Nanobody designs against a helix-turn-helix domain-containing protein from Terrisporobacter

Target sequence: MKNNLKALRSKFDFTQQDIADYIGISKTTYQYKEAGEKQFKVNEAKKISELFNMTIDDIFFGEQVIFK

Starting nanobody (VHH), numbered sequentially along the chain: QVQLQESGGGLVQAGGSLRLSCKASGILVSRLLMTWYRQAPGKERELVALIVVDGETWTVDSVKGRFTISRDNVQNTVYLEMNNLKPEDTAVYYCNAIDTSLGLDYWGQGTQVTVSS

Backbone model:
């Protein structure tokens, strides 16, 4: 299931390493989770929610957001 | 009109300290994700520090323990307090504000920090 995390990260000039470091996981693990191949833990999703000031629903389960 | 204006940069010797300021208008620093980036000559711009809407702060490992981000909601200003500066901290430092609800971000003009050995 596609989520909005890649779009948010790319729009605001965060690298995958930046977000991985922020939530405390390896870049490789982050890449799998961003791609939807692994799930984020609850504490990781909460940190991402706080980072972007968006609900977990909007980031991970909401309508796809397209930025230009 | 949104504007971010950085100040406080300059020339400092290694081991010294500086405090950068980012004065905002047209937005409230308390309501947006506020970040500091830096760009050294010949390098890509890199994230340095951030403060989220709820007030939690974070800094990259290379400056952890040396740099502190904070904000003053009355003055509508974000700060980057830089201690124990090293020549590798030499860069133009940029303030950035991110409004994820509108899909917009705002950048300041940058302030030069030069650390001599």
């Amino acid at each position: 299931m596609k989520n909005n995390l890649k779009a948010l990260r790319s729009k605001f000039d965060f690298t995958q390493q930046d977000i991985a470091d922020y939530i405390g996981i390896s870049k490789t693990t982050y890449q799998y989770k961003e791609a939807g191949e692994k799930q984020f833990k609850v504490n990781e999703a909460k940190k991402i929610s706080e980072l972007f000031n968006m609900t977990i629903d909007d980031i991970f389960f909401g309508e796809q957001v397209i930025f230009k | 009109q949104v504007q971010l204006q950085e100040s406080g940069g300059g020339l400092v010797q290694a081991g010294g300290s500086l405090r950068l300021s980012c004065k905002a208008s047209g937005i409230l620093v308390s309501r947006l994700l506020m970040t500091w980036y830096r760009q050294a000559p010949g390098k890509e711009r890199e994230l340095v520090a951030l403060i989220v809407v709820d007030g939690e702060t974070w800094t990259v490992d290379s400056v952890k323990g040396r740099f502190t981000i904070s904000r003053d909601n009355v003055q509508n200003t974000v700060y980057l307090e830089m201690n124990n500066l090293k020549p590798e901290d030499t860069a133009v430092y940029y303030c950035n504000a991110i409004d994820t609800s509108l899909g917009l971000d705002y950048w300041g003009q940058g302030t030069q920090v030069t650390v001599s050995s």

All structures and binding outcomes described here came from computer predictions, and none was measured.

Design 1. Glycine in place of Val52 was built from the starting nanobody, in which this CDR2 valine rested against the target's Glu50 and Leu51. The variant was predicted to be a far weaker binder, and it could not be placed reliably on the target. Glycine has no side chain to cover Leu51 and also loosens the backbone, either of which may have mattered. The starting design remained the running best.

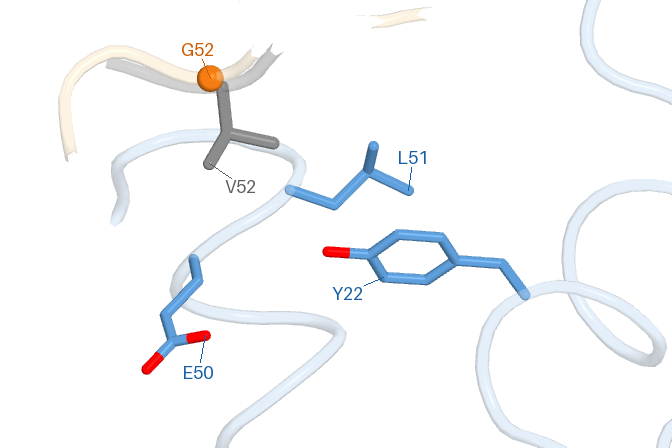
Glycine in place of Val52, overlaid on the earlier pose by Tyr22, Glu50 and Leu51, with the old side chain gray, the new residue orange and the target's residues blue. Each close-up shows one of several predicted models, with close polar atoms joined by dashes; a bond that most other predictions lack is treated as absent in the text.

Design 2. Tryptophan was put in place of Leu50, a CDR2 residue lying against the target's Phe14 and Leu51. Relative to the running best, it was predicted to bind better. Trp50 kept those partners and also reached the target's Asp18 and Tyr22. Nearby, the binder's Glu56 gained contact and a hydrogen bond with Tyr22, and its Trp58 met Asp18, although its Tyr37 lost a hydrogen bond to the backbone of the target's Asp13. The broad indole ring probably covered this largely hydrophobic surface more fully than leucine could. The substitution was carried forward.

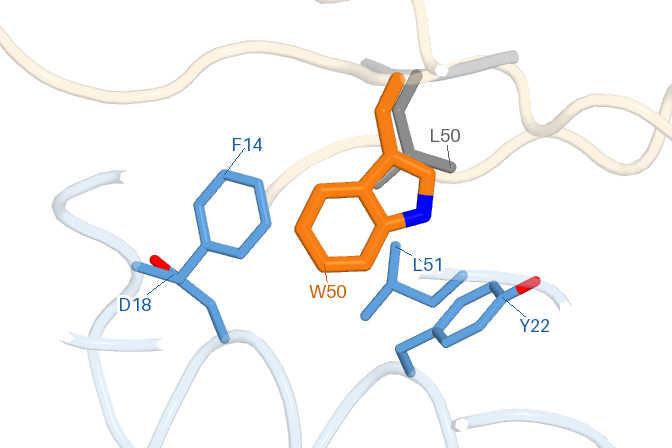
Tryptophan in place of Leu50, with the target's Phe14, Asp18, Tyr22 and Leu51.

Design 3. This design had proline in place of Ile98, which in CDR3 touched the target's Phe12 and Phe14. It was predicted to lose affinity and was set aside. Pro98 reached only Phe12. Despite some new contacts elsewhere, the binder's Thr100 came away from the target's Phe52, and its Asp105 from Phe12. Proline's shorter reach and constrained backbone may have unsettled the way CDR3 met these aromatic rings.

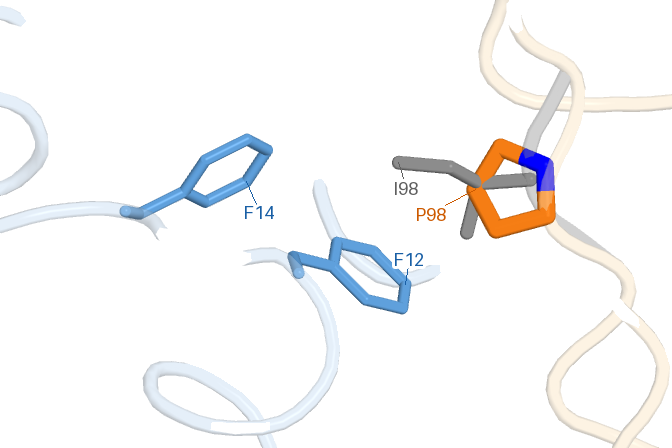
Proline in place of Ile98, with the target's Phe12 and Phe14.

Design 4. The change to the binder was aspartate in place of Val53, a CDR2 residue that leaned on Asn53 in a target loop. The predicted outcome for binding was a steep decline, and the design was dropped. No dependable model of the complex emerged. A possible cause was the extra negative charge, added beside the binder's Asp54 and near the target's Glu50.

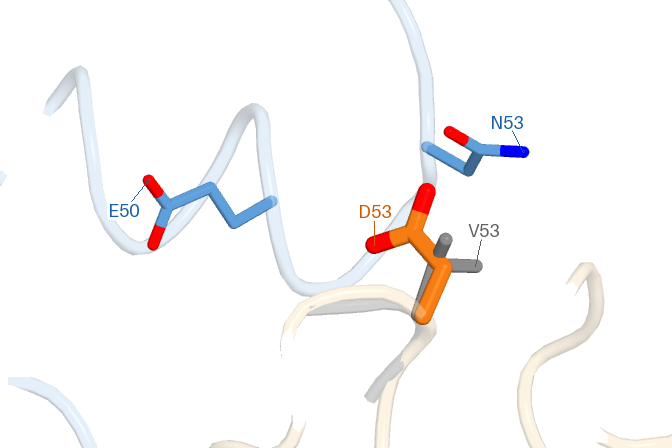
Aspartate in place of Val53, overlaid on the earlier pose by the target's Glu50 and Asn53.

Design 5. Serine was introduced in place of Glu56 in CDR2. The glutamate had lain against the target's Tyr22, hydrogen-bonded to it and formed a salt bridge with Lys47, while sitting near the like-charged Glu50. The predicted verdict for binding was essentially no change, so the running best stood. Ser56 only grazed Tyr22. The lost interactions may have been worth little, as is common for polar contacts that compete with water, or relief from Glu50 may have offset them.

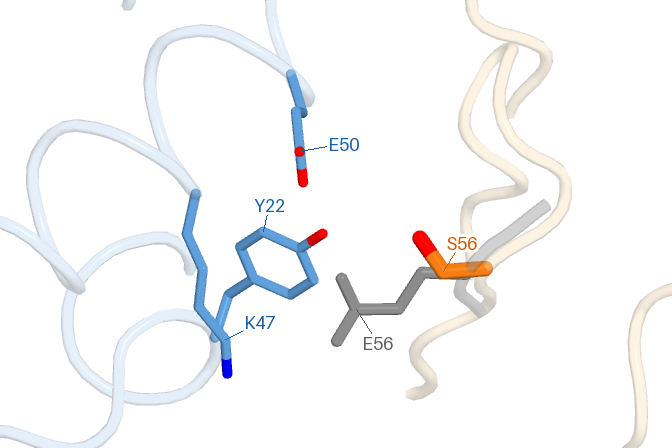
Serine in place of Glu56, with the target's Tyr22, Lys47 and Glu50.

Design 6. Threonine in place of Val53 was built from the running best, altering the side chain that met the target's Asn53. The variant was predicted to be neither appreciably stronger nor weaker, and it was not adopted. Thr53 made only faint contact with the target's Glu50 and Asn53. Threonine is uncharged and shaped much like valine, which suggested that aspartate had suffered from its charge or shape rather than from polarity alone.

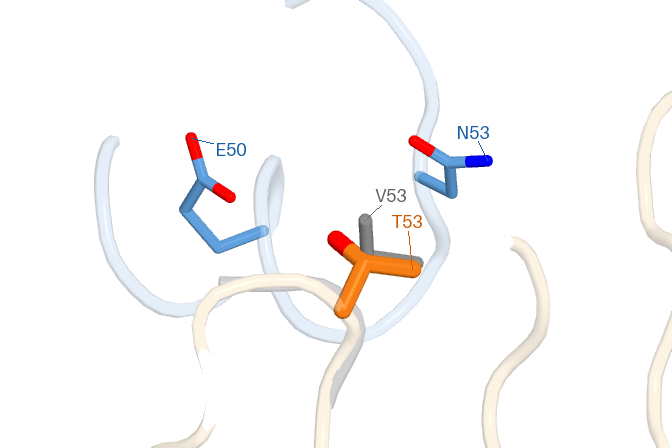
Threonine in place of Val53, with the target's Glu50 and Asn53.

Design 7. Leucine was put in place of Gly103, a CDR3 residue that only brushed the target's Lys11 and Phe67. Compared with the running best, it was expected to bind better. Leu103 settled against Val65 and Phe67 near the target's C-terminus. The binder's Thr35 also gained contact with the target's Phe14, while its Thr100 lost contact with Phe12. The likely benefit was a hydrophobic side chain reaching nonpolar surface that glycine had left uncovered. This design became the running best.

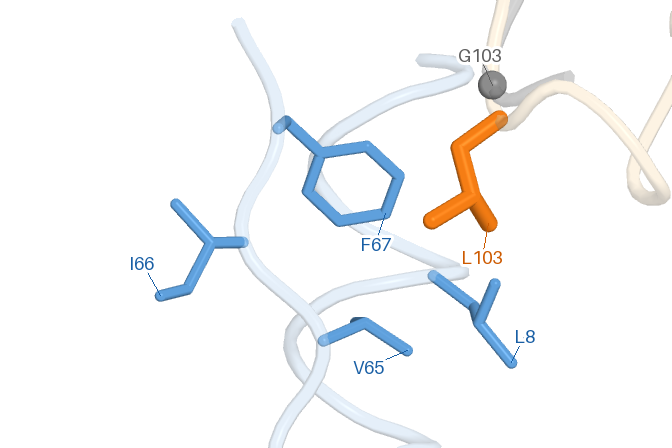
Leucine in place of Gly103, with the target's Leu8, Val65, Ile66 and Phe67.

Design 8. This design had isoleucine in place of Thr100. The CDR3 threonine had sat against the target's Phe52 and Met54 and hydrogen-bonded to the backbone of Phe52. The variant was predicted to lose a great deal of affinity and was discarded. Ile100 touched the target's Leu8, Phe12 and Met54 but had neither interaction with Phe52, and the binder's Thr35 lost its contact with Phe14. Although the surroundings were hydrophobic, isoleucine was probably too bulky to seat properly.

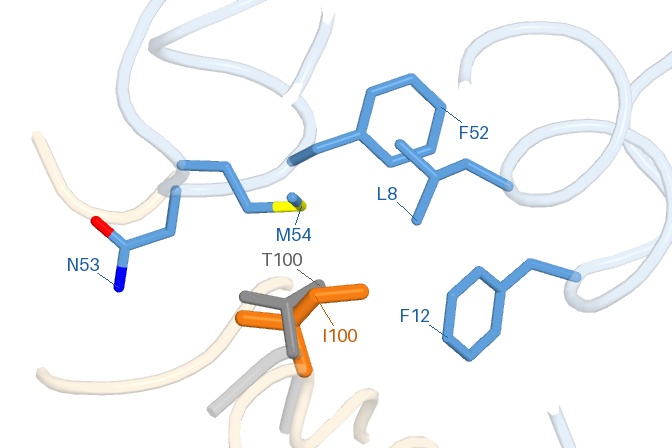
Isoleucine in place of Thr100, with the target's Leu8, Phe12, Phe52 and Met54.

Design 9. The substitution was isoleucine in place of Leu33, the CDR1 residue in contact with the target's Phe14 and Leu51. The computed outcome for binding was a large decline, leaving the running best as it was. Ile33 lay against the target's Phe52 and Asn53 instead. The binder's Thr100 regained Phe12, but its Trp58 lost a hydrogen bond to the target's Asp21. Isoleucine is about as hydrophobic as leucine but branches closer to the backbone, so shape was the likely problem.

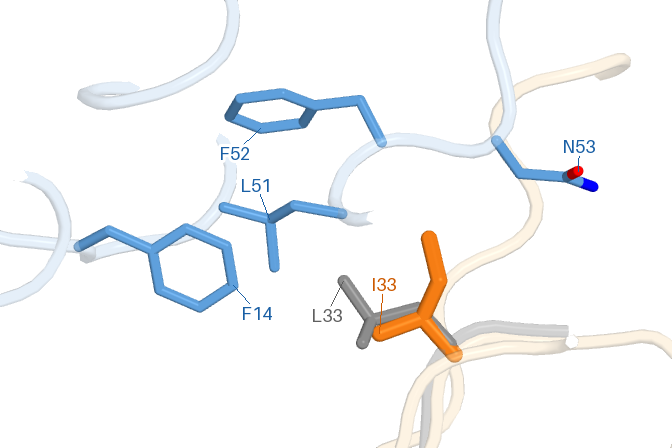
Isoleucine in place of Leu33, with the target's Phe14, Leu51, Phe52 and Asn53.

Design 10. Valine was introduced in place of Leu103, which in the running best touched the target's Val65 and Phe67. The predicted verdict was impaired binding, and leucine was retained. Val103 held on to Phe67 but no longer reached Val65, while the binder's Thr100 regained contact with the target's Phe12. Together with the glycine comparison, this suggested that the position benefited from leucine's length as well as its hydrophobicity.

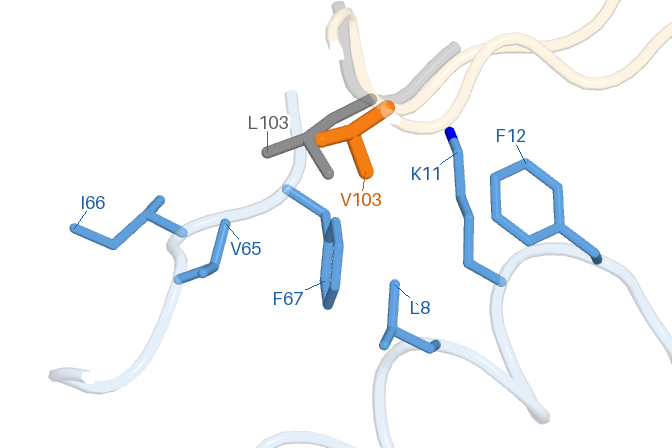
Valine in place of Leu103, with the target's Val65, Ile66 and Phe67.

Design 11. Serine in place of Asp54 was built from the running best, where this CDR2 aspartate sat near another negative charge, the target's Glu50. The variant was modelled as about equally strong and was not taken further. Ser54 had no consistent contact with the target. The binder's Trp50 lost contact with the target's Asp18, and its Trp58 lost the hydrogen bond to Asp21. Removing the like charge brought no net gain, so the repulsion may have been minor.

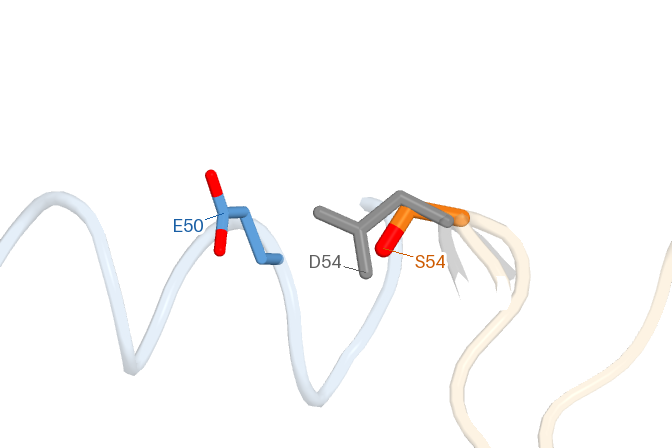
Serine in place of Asp54, with the target's Glu50.

Design 12. Glutamate was put in place of Asp54, the same acidic neighbour of the target's Glu50. Relative to the running best, it was predicted to bind better. Glu54 made direct contact with Glu50. Its extra methylene may have let the side chain lie along the target while the carboxylate turned away, though a contact between acidic residues did not explain the gain well. The substitution was carried forward.

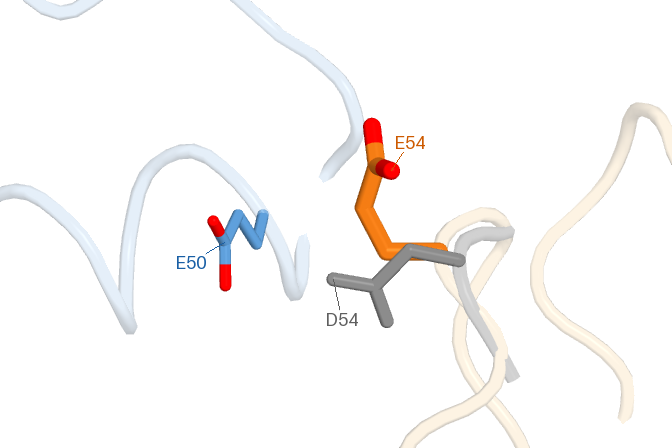
Glutamate in place of Asp54, with the target's Glu50.

Design 13. This design had aspartate in place of Thr100, which by then touched the target's Phe12, Phe52 and Met54 and still hydrogen-bonded to the Phe52 backbone. It was expected to lose much of its affinity and was not kept. The modelling gave no trustworthy arrangement of the complex. Burying a carboxylate among these nonpolar side chains would probably have cost too much in lost hydration.

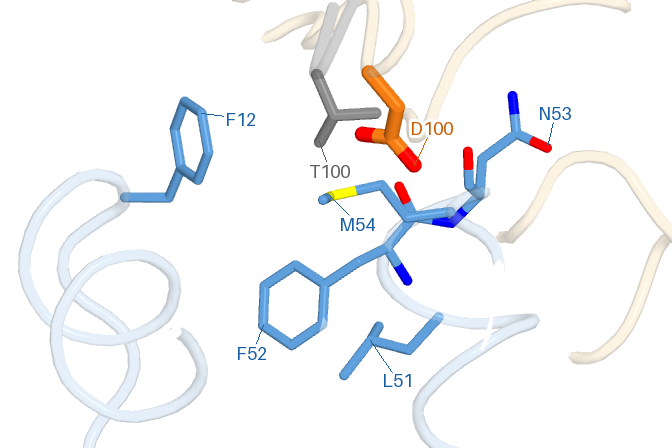
Aspartate in place of Thr100, overlaid on the earlier pose by the target's Phe12, Phe52 and Met54.

Design 14. The binder was given aspartate in place of Leu33, the CDR1 partner of the target's Phe14 and Leu51. The predicted outcome for binding was a sharp decline, so Leu33 stayed. The variant's position on the target could not be established. Aspartate branches at the same atom as leucine but is charged, so this result and the isoleucine one together implied a need for both leucine's shape and its nonpolar character.

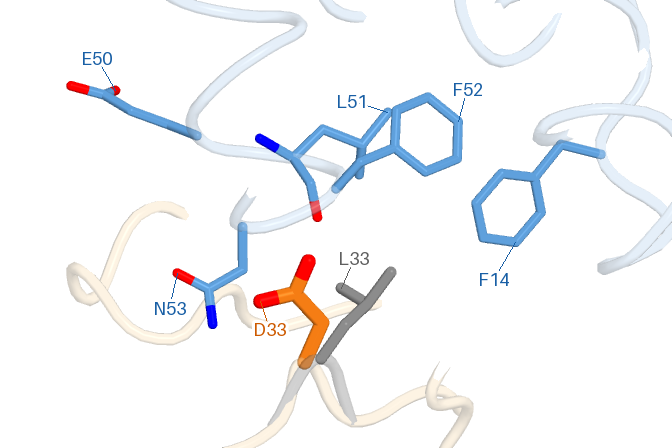
Aspartate in place of Leu33, overlaid on the earlier pose by the target's Phe14, Leu51 and Phe52.

Design 15. Aspartate was introduced in place of Glu56, which had its hydrogen bond and contact with the target's Tyr22, its salt bridge with Lys47, and Glu50 close by. The computed verdict for binding was little or no change, and glutamate remained. Asp56 preserved the interactions with Tyr22 but lost the salt bridge and no longer lay close to Glu50. As with serine, the interface appeared to depend little on this side chain.

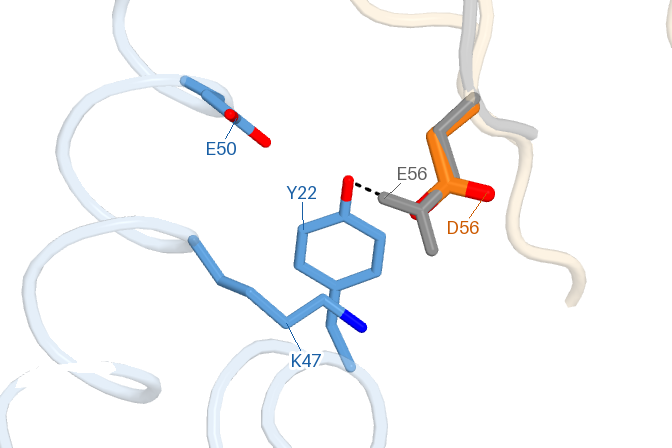
Aspartate in place of Glu56, with the target's Tyr22, Lys47 and Glu50.

Design 16. Arginine in place of Leu104 was built from the running best, in which this CDR3 leucine just skimmed the target's Phe12. The variant was predicted to bind about as well and was not carried forward. Arg104 was similarly marginal in its contact with Phe12. The side chain probably pointed mostly away from the target, which would explain why so different a chemistry mattered so little.

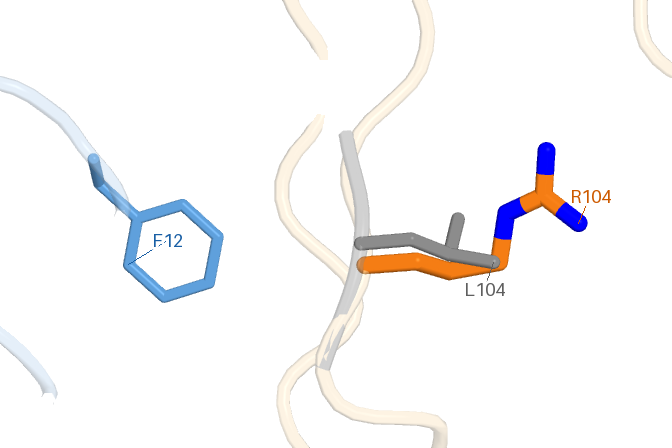
Arginine in place of Leu104, with the target's Phe12.

Design 17. Alanine was put in place of Thr100, the CDR3 residue that met the target's Phe12, Phe52 and Met54 and hydrogen-bonded to the Phe52 backbone. Compared with the running best, it was predicted to bind better. Ala100 kept the nonpolar contacts without the hydrogen bond. The binder's Ser101 gained contact with Met54, while its Thr35 lost contact with the target's Phe14. Given the isoleucine and aspartate results, the site seemed to be a tight hydrophobic one where a small, uncharged side chain mattered more than the hydrogen bond. The substitution was kept.

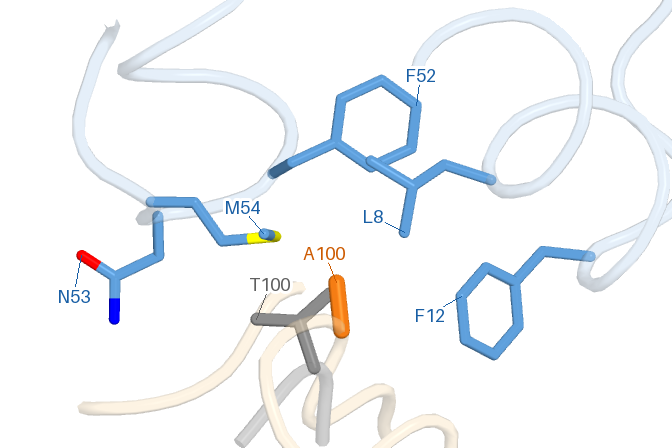
Alanine in place of Thr100, with the target's Leu8, Phe12, Phe52 and Met54.

The best design overall had tryptophan in place of Leu50, glutamate in place of Asp54, alanine in place of Thr100 and leucine in place of Gly103. It was predicted to bind far better than the starting nanobody, and its interface was modelled with confidence.

Final sequence: QVQLQESGGGLVQAGGSLRLSCKASGILVSRLLMTWYRQAPGKERELVAWIVVEGETWTVDSVKGRFTISRDNVQNTVYLEMNNLKPEDTAVYYCNAIDASLLLDYWGQGTQVTVSS

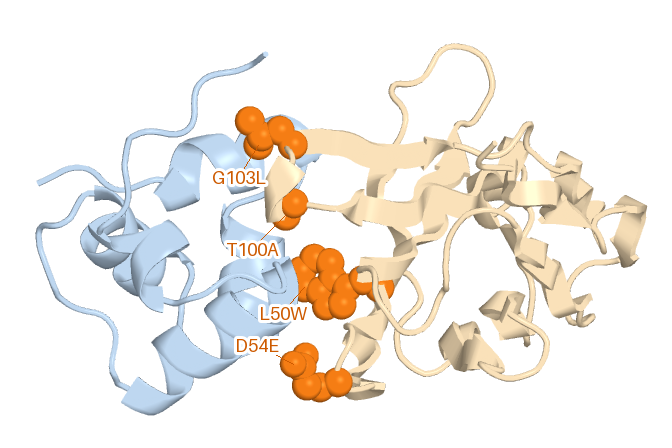
The final complex, with the target pale blue, the binder pale orange and the side chains that differ from the start as orange spheres.

The predictions favored a binder that closely covered the target's hydrophobic surface at Phe12, Phe14, Tyr22, Leu51, Phe52 and Met54. On the binder, that meant leucine at position 33 against Phe14 and Leu51, a large aromatic ring at 50 extending to Tyr22, valine at 52 over Leu51, isoleucine at 98 against Phe12 and Phe14, and a small alanine at 100. Leucine outperformed glycine and valine at 103, although its contacts with the target's Val65 and Phe67 were not evident in the final model. The binder's Tyr37, Leu47, Trp58 and Lys64 also met the target but were never varied.

The surrounding positions were more forgiving. Position 53 accepted valine or threonine, 56 accepted glutamate, aspartate or serine, and 104 accepted leucine or arginine, while 54 did best with glutamate. The predictions argued against aspartate at 33, 53 or 100, isoleucine at 33 or 100, glycine at 52 and proline at 98. Overall, they favored well-fitted nonpolar side chains more than the retention of any particular hydrogen bond or salt bridge.